Nanobody design against a bacterial ABM domain-containing protein

The site on this bacterial ABM domain-containing protein mixed acidic, amide and aliphatic side chains across helices and loops. A binder had to cover the nonpolar groups without stranding their polar neighbours away from water. All structures and binding outcomes here were predictions from modelling, not measurements.

Target sequence: MRIIRVSYTVQQDYVDTNKRNIEKVMNDLRELNHPGMKYASFLEPDGKTFMHFAMYPDEQTLQILNNLPSFITFRKALKESMPEVPPKSVDLSLVASAYELWPGLKID

Starting nanobody (VHH): QVQLQESGGGLVQAGGSLRLSCAASGSISGFRFLTWYRQAPGKQREWVATMLSDGVIIYASSVEGRFTLSRDNAKNTVYLQMNSLKPEDTAVYYCNLIQRRVRYWGQGTQVTVSS

Structure prediction before any mutation:
Amino acid sequence: MRIIRVSYTVQQDYVDTNKRNIEKVMNDLRELNHPGMKYASFLEPDGKTFMHFAMYPDEQTLQILNNLPSFITFRKALKESMPEVPPKSVDLSLVASAYELWPGLKID
Amino acid sequence: QVQLQESGGGLVQAGGSLRLSCAASGSISGFRFLTWYRQAPGKQREWVATMLSDGVIIYASSVEGRFTLSRDNAKNTVYLQMNSLKPEDTAVYYCNLIQRRVRYWGQGTQVTVSS
Repeated sequence: MRIIRVSYTVQQDYVDTNKRNIEKVMNDLRELNHPGMKYASFLEPDGKTFMHFAMYPDEQTLQILNNLPSFITFRKALKESMPEVPPKSVDLSLVASAYELWPGLKID
Repeated sequence: QVQLQESGGGLVQAGGSLRLSCAASGSISGFRFLTWYRQAPGKQREWVATMLSDGVIIYASSVEGRFTLSRDNAKNTVYLQMNSLKPEDTAVYYCNLIQRRVRYWGQGTQVTVSS
């Protein structure tokens, strides 16, 4: 199980581009339709701080995302945009869930 | 329009091997994703393995080291070699292709692994 939170703040003139790049990644993930991958992107009230939250049942599921061309392009473009606060990734540990996160799957 | 047909399923004892085939009615050289899924009765569909368009292959942790995904572009066929089979591998196996923004499914092939 991998649970990852990534936060970063983009320059104001990059916000719309970042949203479009995220949508391209999300379209590819919808096409893939991997039953164990949970990935969402959120925007904080300042309108330019993004938080991505993702859950993967195993490391191999995460590797699909890392090899996805739209995700590689997204990460490269974000780095080149010179974000005001660079991306910071935090691995989380599951404390509890009110529902079964992966019904019928064995999670380590 | 591409049609997919799986074959090679059957009954096998634990520790045995099977090779599944997924024959496509047209070229698969333009694929975005080539994926095998499986589904056991009463369970959600489980991802098994994916080949990405650049040829990178990623396996689910439950099958890594036992299963091998491959393709033959000349025959428009995708293969899943399944070794060291376990009763937990019992499922209907489905081939899935994403190409030119269209998703194609096969009808599935039953794999049954007896203890």

Residues were numbered sequentially along each chain, not by an antibody scheme. At the start, the binder's R32, F33, I98 and R103 gathered around target E31, while its CDR2 lay against the helix bearing target Q60, Q63, I64 and N67. Each variant carried mutations in the binder and was compared with the baseline, the best design up to that point.

Variant 1 combined F33W and V56N. In CDR1, F33 had packed against target E31, L32 and L68, and in CDR2, V56 had rested on target N67. With these mutations, the binder was predicted to grip the target worse. No reliable pose emerged. The indole may have been too large, or asparagine a poor substitute for a nonpolar contact.

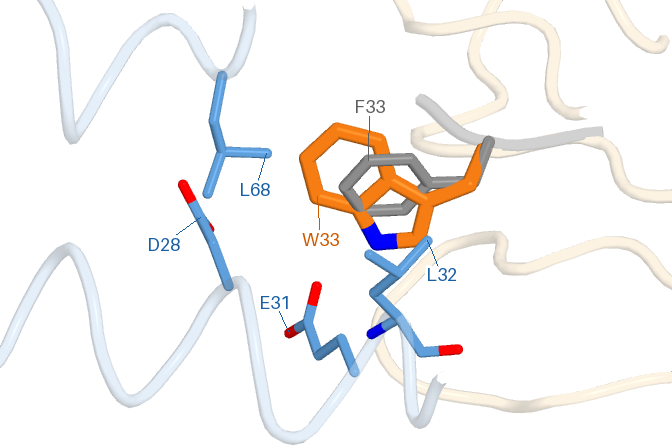
F33W beside target D28, E31, L32 and L68, with the old side chain gray, the new one orange and target residues blue. Here and below, any dashes link polar atoms that lie close in one sampled model; the description keeps to bonds found in a majority of the models.

Variant 2 paired I58Q with R103Q. I58 in CDR2 had covered target Q60, Q63 and I64, while R103 in CDR3 had hydrogen-bonded to the backbone of target E31. Carrying both, the binder was expected to attach far less firmly. Its placement was uncertain, but losing either a hydrophobic contact or a positive charge near an acidic patch could have been costly.

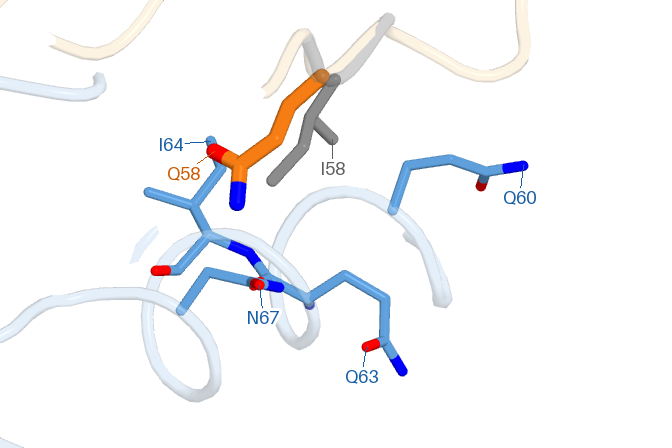
I58Q, overlaid on the earlier pose, with target Q60, Q63, I64 and N67.

Variant 3 introduced L52G and I98V. L52 in CDR2 had leaned on target N67, and I98 in CDR3 on target E31. Once these were made, binding was likely to be much poorer. The model settled on no dependable arrangement. Glycine removed a whole side chain and was plausibly the more disruptive change.

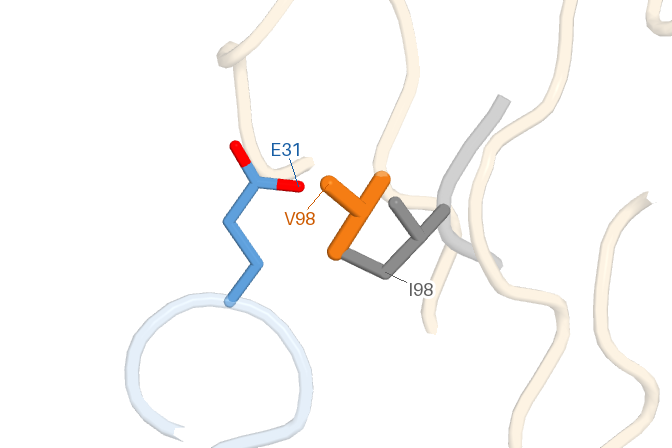
I98V next to target E31.

Variant 4 carried Y59W and R101S. Y59 in CDR2 had only grazed target Q60, as R101 in CDR3 had target E31. In the prediction, this binder ranked below the baseline. It lacked a trustworthy pose, and such light original contacts did little to explain the drop.

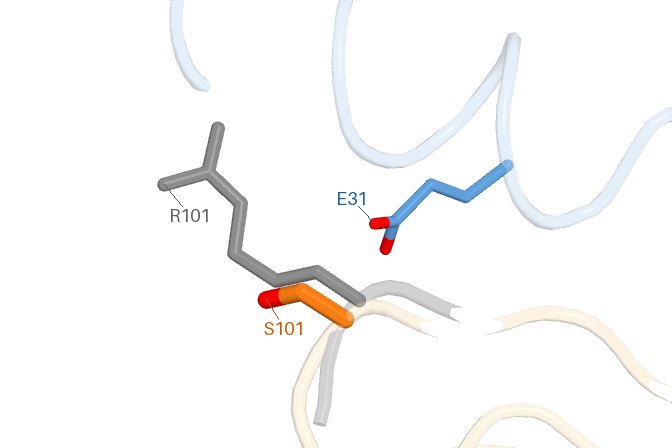
R101S, superimposed on the earlier pose, near target E31.

Variant 5 joined F33T to R101K. F33 had spanned target E31, L32 and L68, and R101 had brushed target E31. The computed call was that binding went sharply down. No clear docking was found. Lysine kept the charge, whereas threonine probably could not cover the target leucines as the ring had.

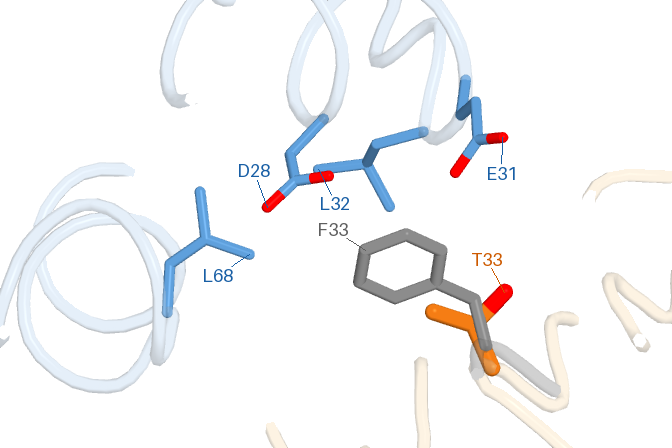
F33T, laid onto the earlier pose, with target D28, E31, L32 and L68.

Variant 6 made I58L and Y59H. I58 had sat against target Q60, Q63 and I64, with Y59 just reaching target Q60. With this pair, the binder was predicted to grip better, and it became the baseline. L58 packed on target Q63 and I64, H59 still only skimmed target Q60, and binder E64 lost its hydrogen bond to that glutamine. Leucine's branching may have suited the helix, though the contacts did not account for the gain.

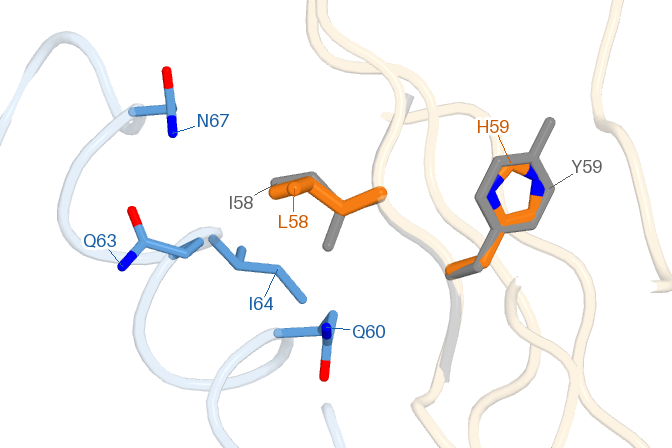
I58L and Y59H alongside target Q60, Q63, I64 and N67.

Variant 7 combined L58K and R101S. L58 had packed against target Q63 and I64, and in this baseline's model R101 had lain against target E31, forming salt bridges to it and to target D28. Carrying these, the binder was expected to attach much less firmly. The pose was unresolved. Placing a charge against target I64 and removing one from the acidic patch were both plausible causes.

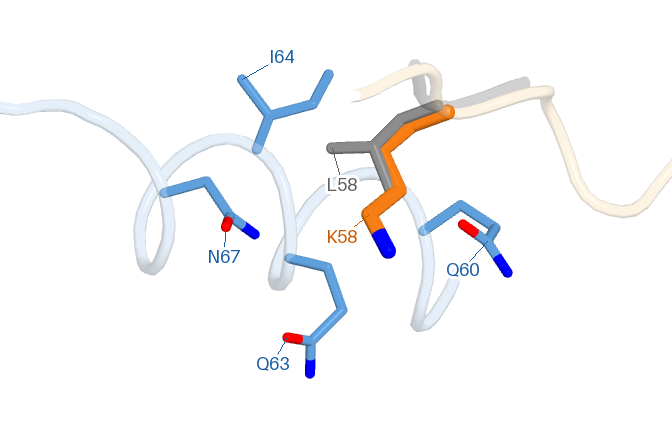
L58K with target Q60, Q63, I64 and N67.

Variant 8 paired V56I with I98V. V56 had contacted target N67, and I98 target E31. With both made, binding was likely to be better, and this became the baseline. Each new residue kept its partner, and binder R103 gained packing on target N33. The shorter V98 may have let CDR3 settle closer, or I56 may have covered more surface. Since I98V also appeared in variant 3, the loss there more probably came from L52G.

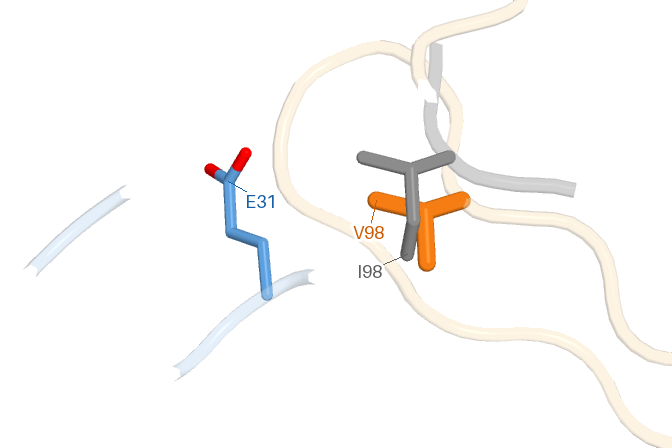
I98V against target E31.

Variant 9 introduced H59F and V98I. H59 had lightly met target Q60, and V98 had rested on target E31. The modelled binder ranked below the baseline. Both contacts persisted. Binder Q44 gained a hydrogen bond to the backbone of target P103 and binder E64 packed on target Q60, but binder R103 no longer packed on target N33. That loss fitted the idea that isoleucine at 98 held CDR3 slightly away, although H59F may have contributed.

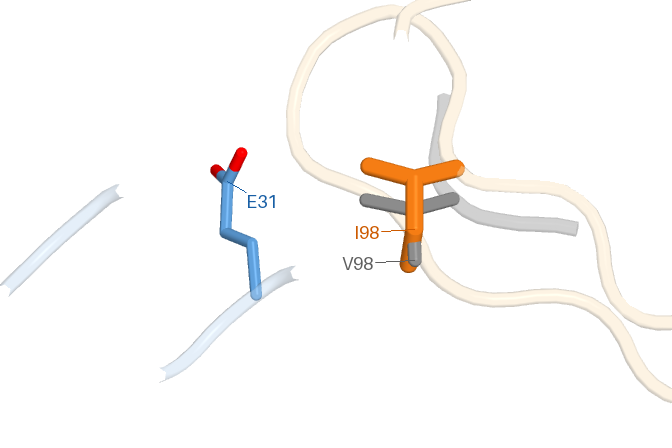
V98I beside target E31.

Variant 10 carried F33N and R101K. F33 had covered target E31, L32 and L68, while R101 only grazed target E31 in this baseline. The prediction put binding steeply down, with no credible pose. As in variant 5, a small polar residue seemed unable to replace the ring, but both variants shared R101K, so the cause stayed open.

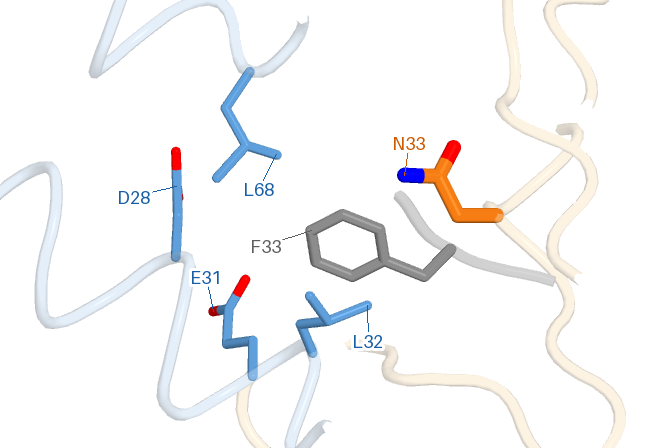
F33N, overlaid on the earlier pose, with target D28, E31, L32 and L68.

Variant 11 made R32Y and L58N. R32 in CDR1 had formed salt bridges with target D28 and E31, and L58 had packed on target Q63 and I64. With these mutations, the binder was predicted to grip far worse, and it could not be placed reliably. Tyrosine could not supply the charge, and asparagine probably matched target I64 poorly.

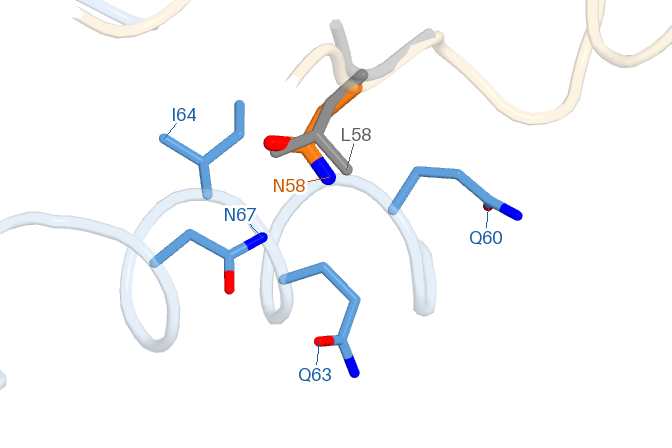
L58N near target Q60, Q63, I64 and N67.

Variant 12 combined T50S and L52G, both in CDR2. T50 had just reached target L32, and L52 had lain against target N67. Carrying them, the binder was expected to attach far less firmly. No convincing complex resulted. This echoed variant 3 and suggested that L52 provided needed bulk or held the loop in shape.

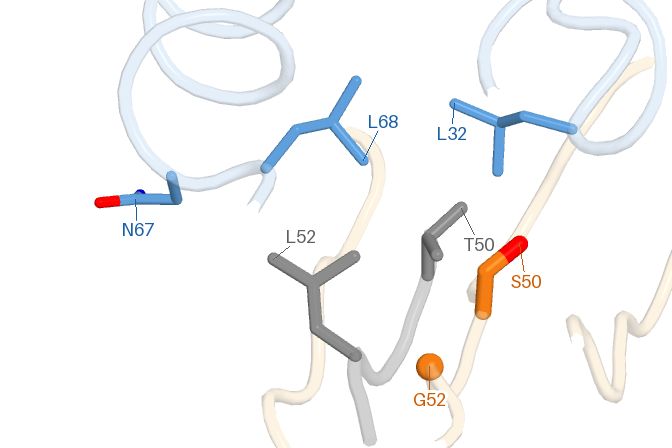
L52G and T50S with target L32, N67 and L68.

Variant 13 paired V98I with R103K. V98 had packed on target E31, while R103 had hydrogen-bonded to the backbone of target R30 and E31 and rested on target N33. With both made, binding was likely to be much poorer. I98 still touched target E31, but K103 kept only the bond to that residue's backbone. Binder F33 lost its packing on target E31, and binder Y37 its hydrogen bond to the backbone of target N33. Arginine's broad guanidinium group probably bridged the backbone in a way lysine could not, with V98I perhaps adding to the loss.

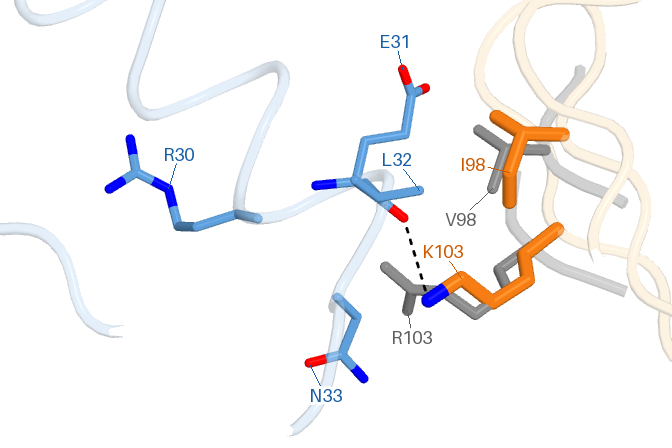
R103K and V98I with target R30, E31, L32 and N33.

Variant 14 introduced I56L and V98A. I56 had packed on target N67, and V98 on target E31. This binder was computed to rank below the baseline. L56 kept its contact, but A98 scarcely reached target E31. Binder F33 gained packing on target D28, and binder R101 a backbone hydrogen bond to target E31, evidently without compensating. Alanine may have been too small, or leucine the less suitable shape.

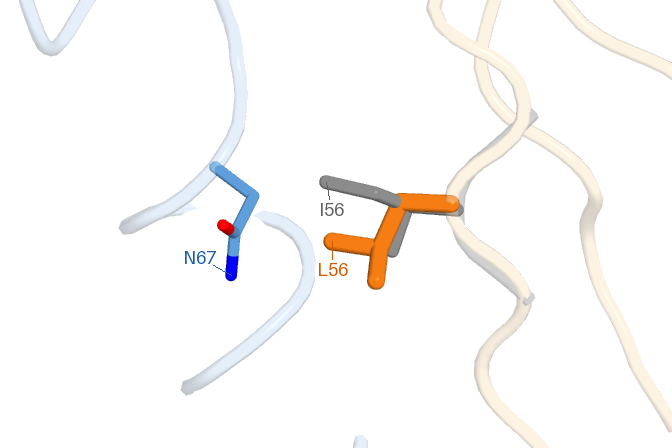
I56L against target N67.

Variant 15 carried F33W and I56S. F33 had sat on target E31, L32 and L68, and I56 on target N67. The modelled call was that binding fell a long way. The pose was indeterminate. Like variant 1, this coupled a larger ring with a polar residue at 56, so their effects could not be separated.

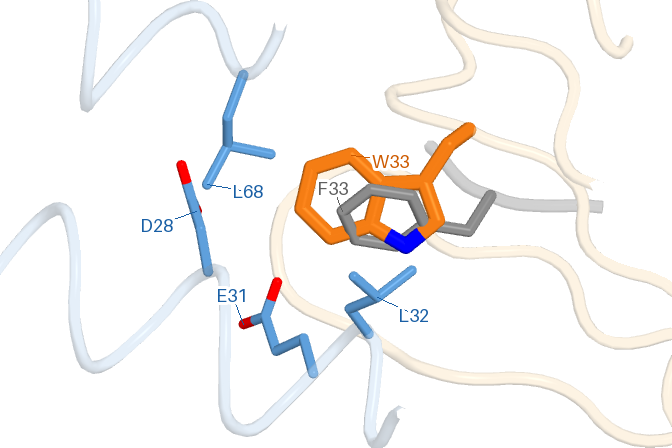
F33W among target D28, E31, L32 and L68.

Variant 16 made I56R and R101L. I56 had leaned on target N67, and R101 had brushed target E31. With these, the binder was predicted to grip much worse, and no stable placement emerged. A long, charged residue may have fitted badly at 56, while leucine at 101 removed a charge near the target's acids.

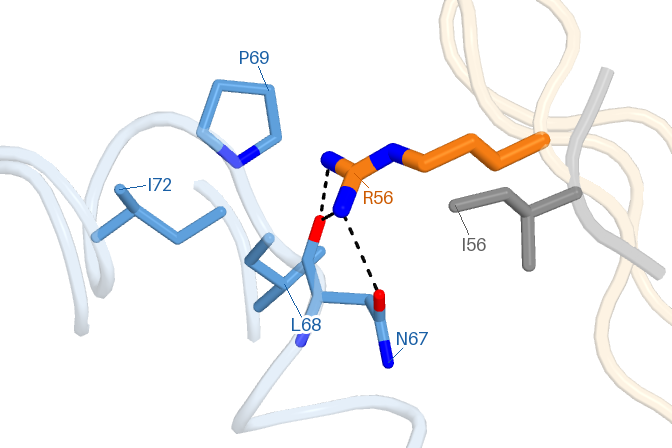
I56R with target N67, L68, P69 and I72.

Variant 17 combined T35I in CDR1 and T50I in CDR2. Both threonines had made only glancing contact with target L32. Carrying two isoleucines, the binder was expected to attach far less firmly. No reliable pose showed why, though the added bulk may have crowded the interface or disturbed the binder itself.

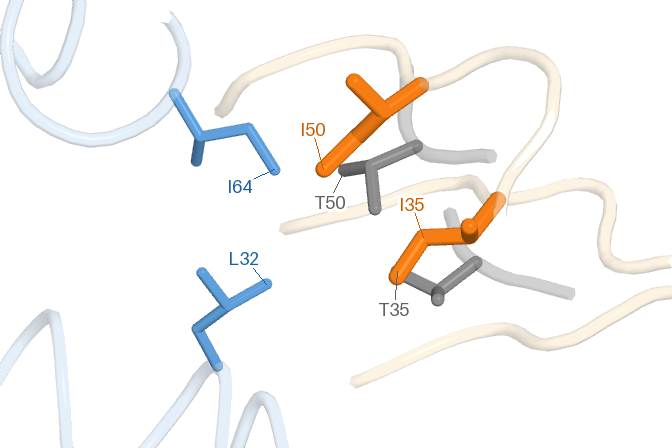
T50I and T35I near target L32 and I64.

Variant 18 paired R32K with S53G. R32 had formed salt bridges with target D28 and E31, while S53 in CDR2 had no consistent target contact. With both made, binding was likely to be better, and this became the baseline. K32 kept both salt bridges, and G53 still had no lasting contact. The contacts did not explain the gain, although glycine may have eased the CDR2 turn.

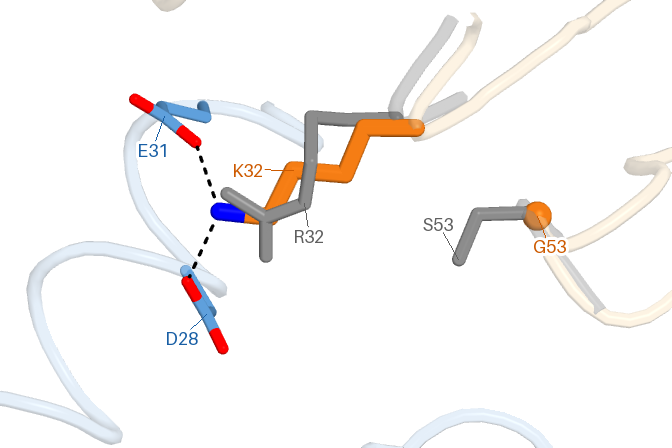
R32K facing target D28 and E31.

Variant 18 was the best design overall, carrying R32K, S53G, V56I, I58L, Y59H and I98V. It was predicted to bind far better than the start, with a moderately confident interface.

Final sequence: QVQLQESGGGLVQAGGSLRLSCAASGSISGFKFLTWYRQAPGKQREWVATMLGDGIILHASSVEGRFTLSRDNAKNTVYLQMNSLKPEDTAVYYCNLVQRRVRYWGQGTQVTVSS

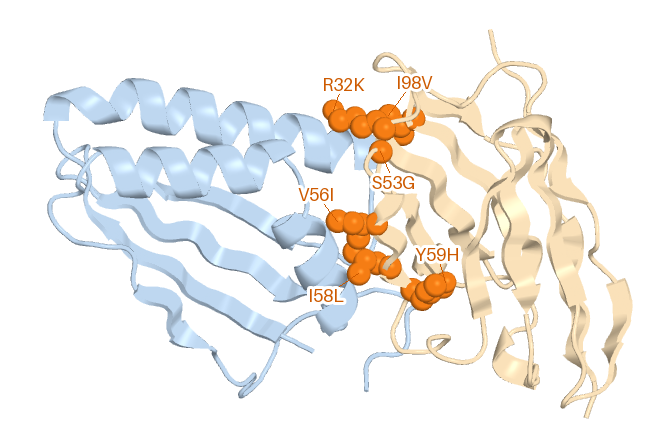
The final complex, with the target pale blue, the binder pale orange and side chains that differ from the start as orange spheres.

Because mutations came in pairs, each preference remained an inference. The predictions favored a positive charge at binder position 32 for target D28 and E31, phenylalanine at 33 over target L32 and L68, valine at 98, and arginine at 103 for the backbone of target R30 and E31. Along the helix bearing target Q63, I64 and N67, they favored aliphatic side chains: L52, I56 and L58. The binder's framework also contributed, with Y37 hydrogen-bonding to the backbone of target L32 and N33, W47 packing on target H34, Q60 and I64, E46 resting on target L105, and S61 and E64 hydrogen-bonding to target D58 and Q60, respectively. The modelled results argued against polar or charged residues at binder positions 56 and 58, glycine at 52, extra bulk at 35 and 50 together, and replacing F33, R101 or R103.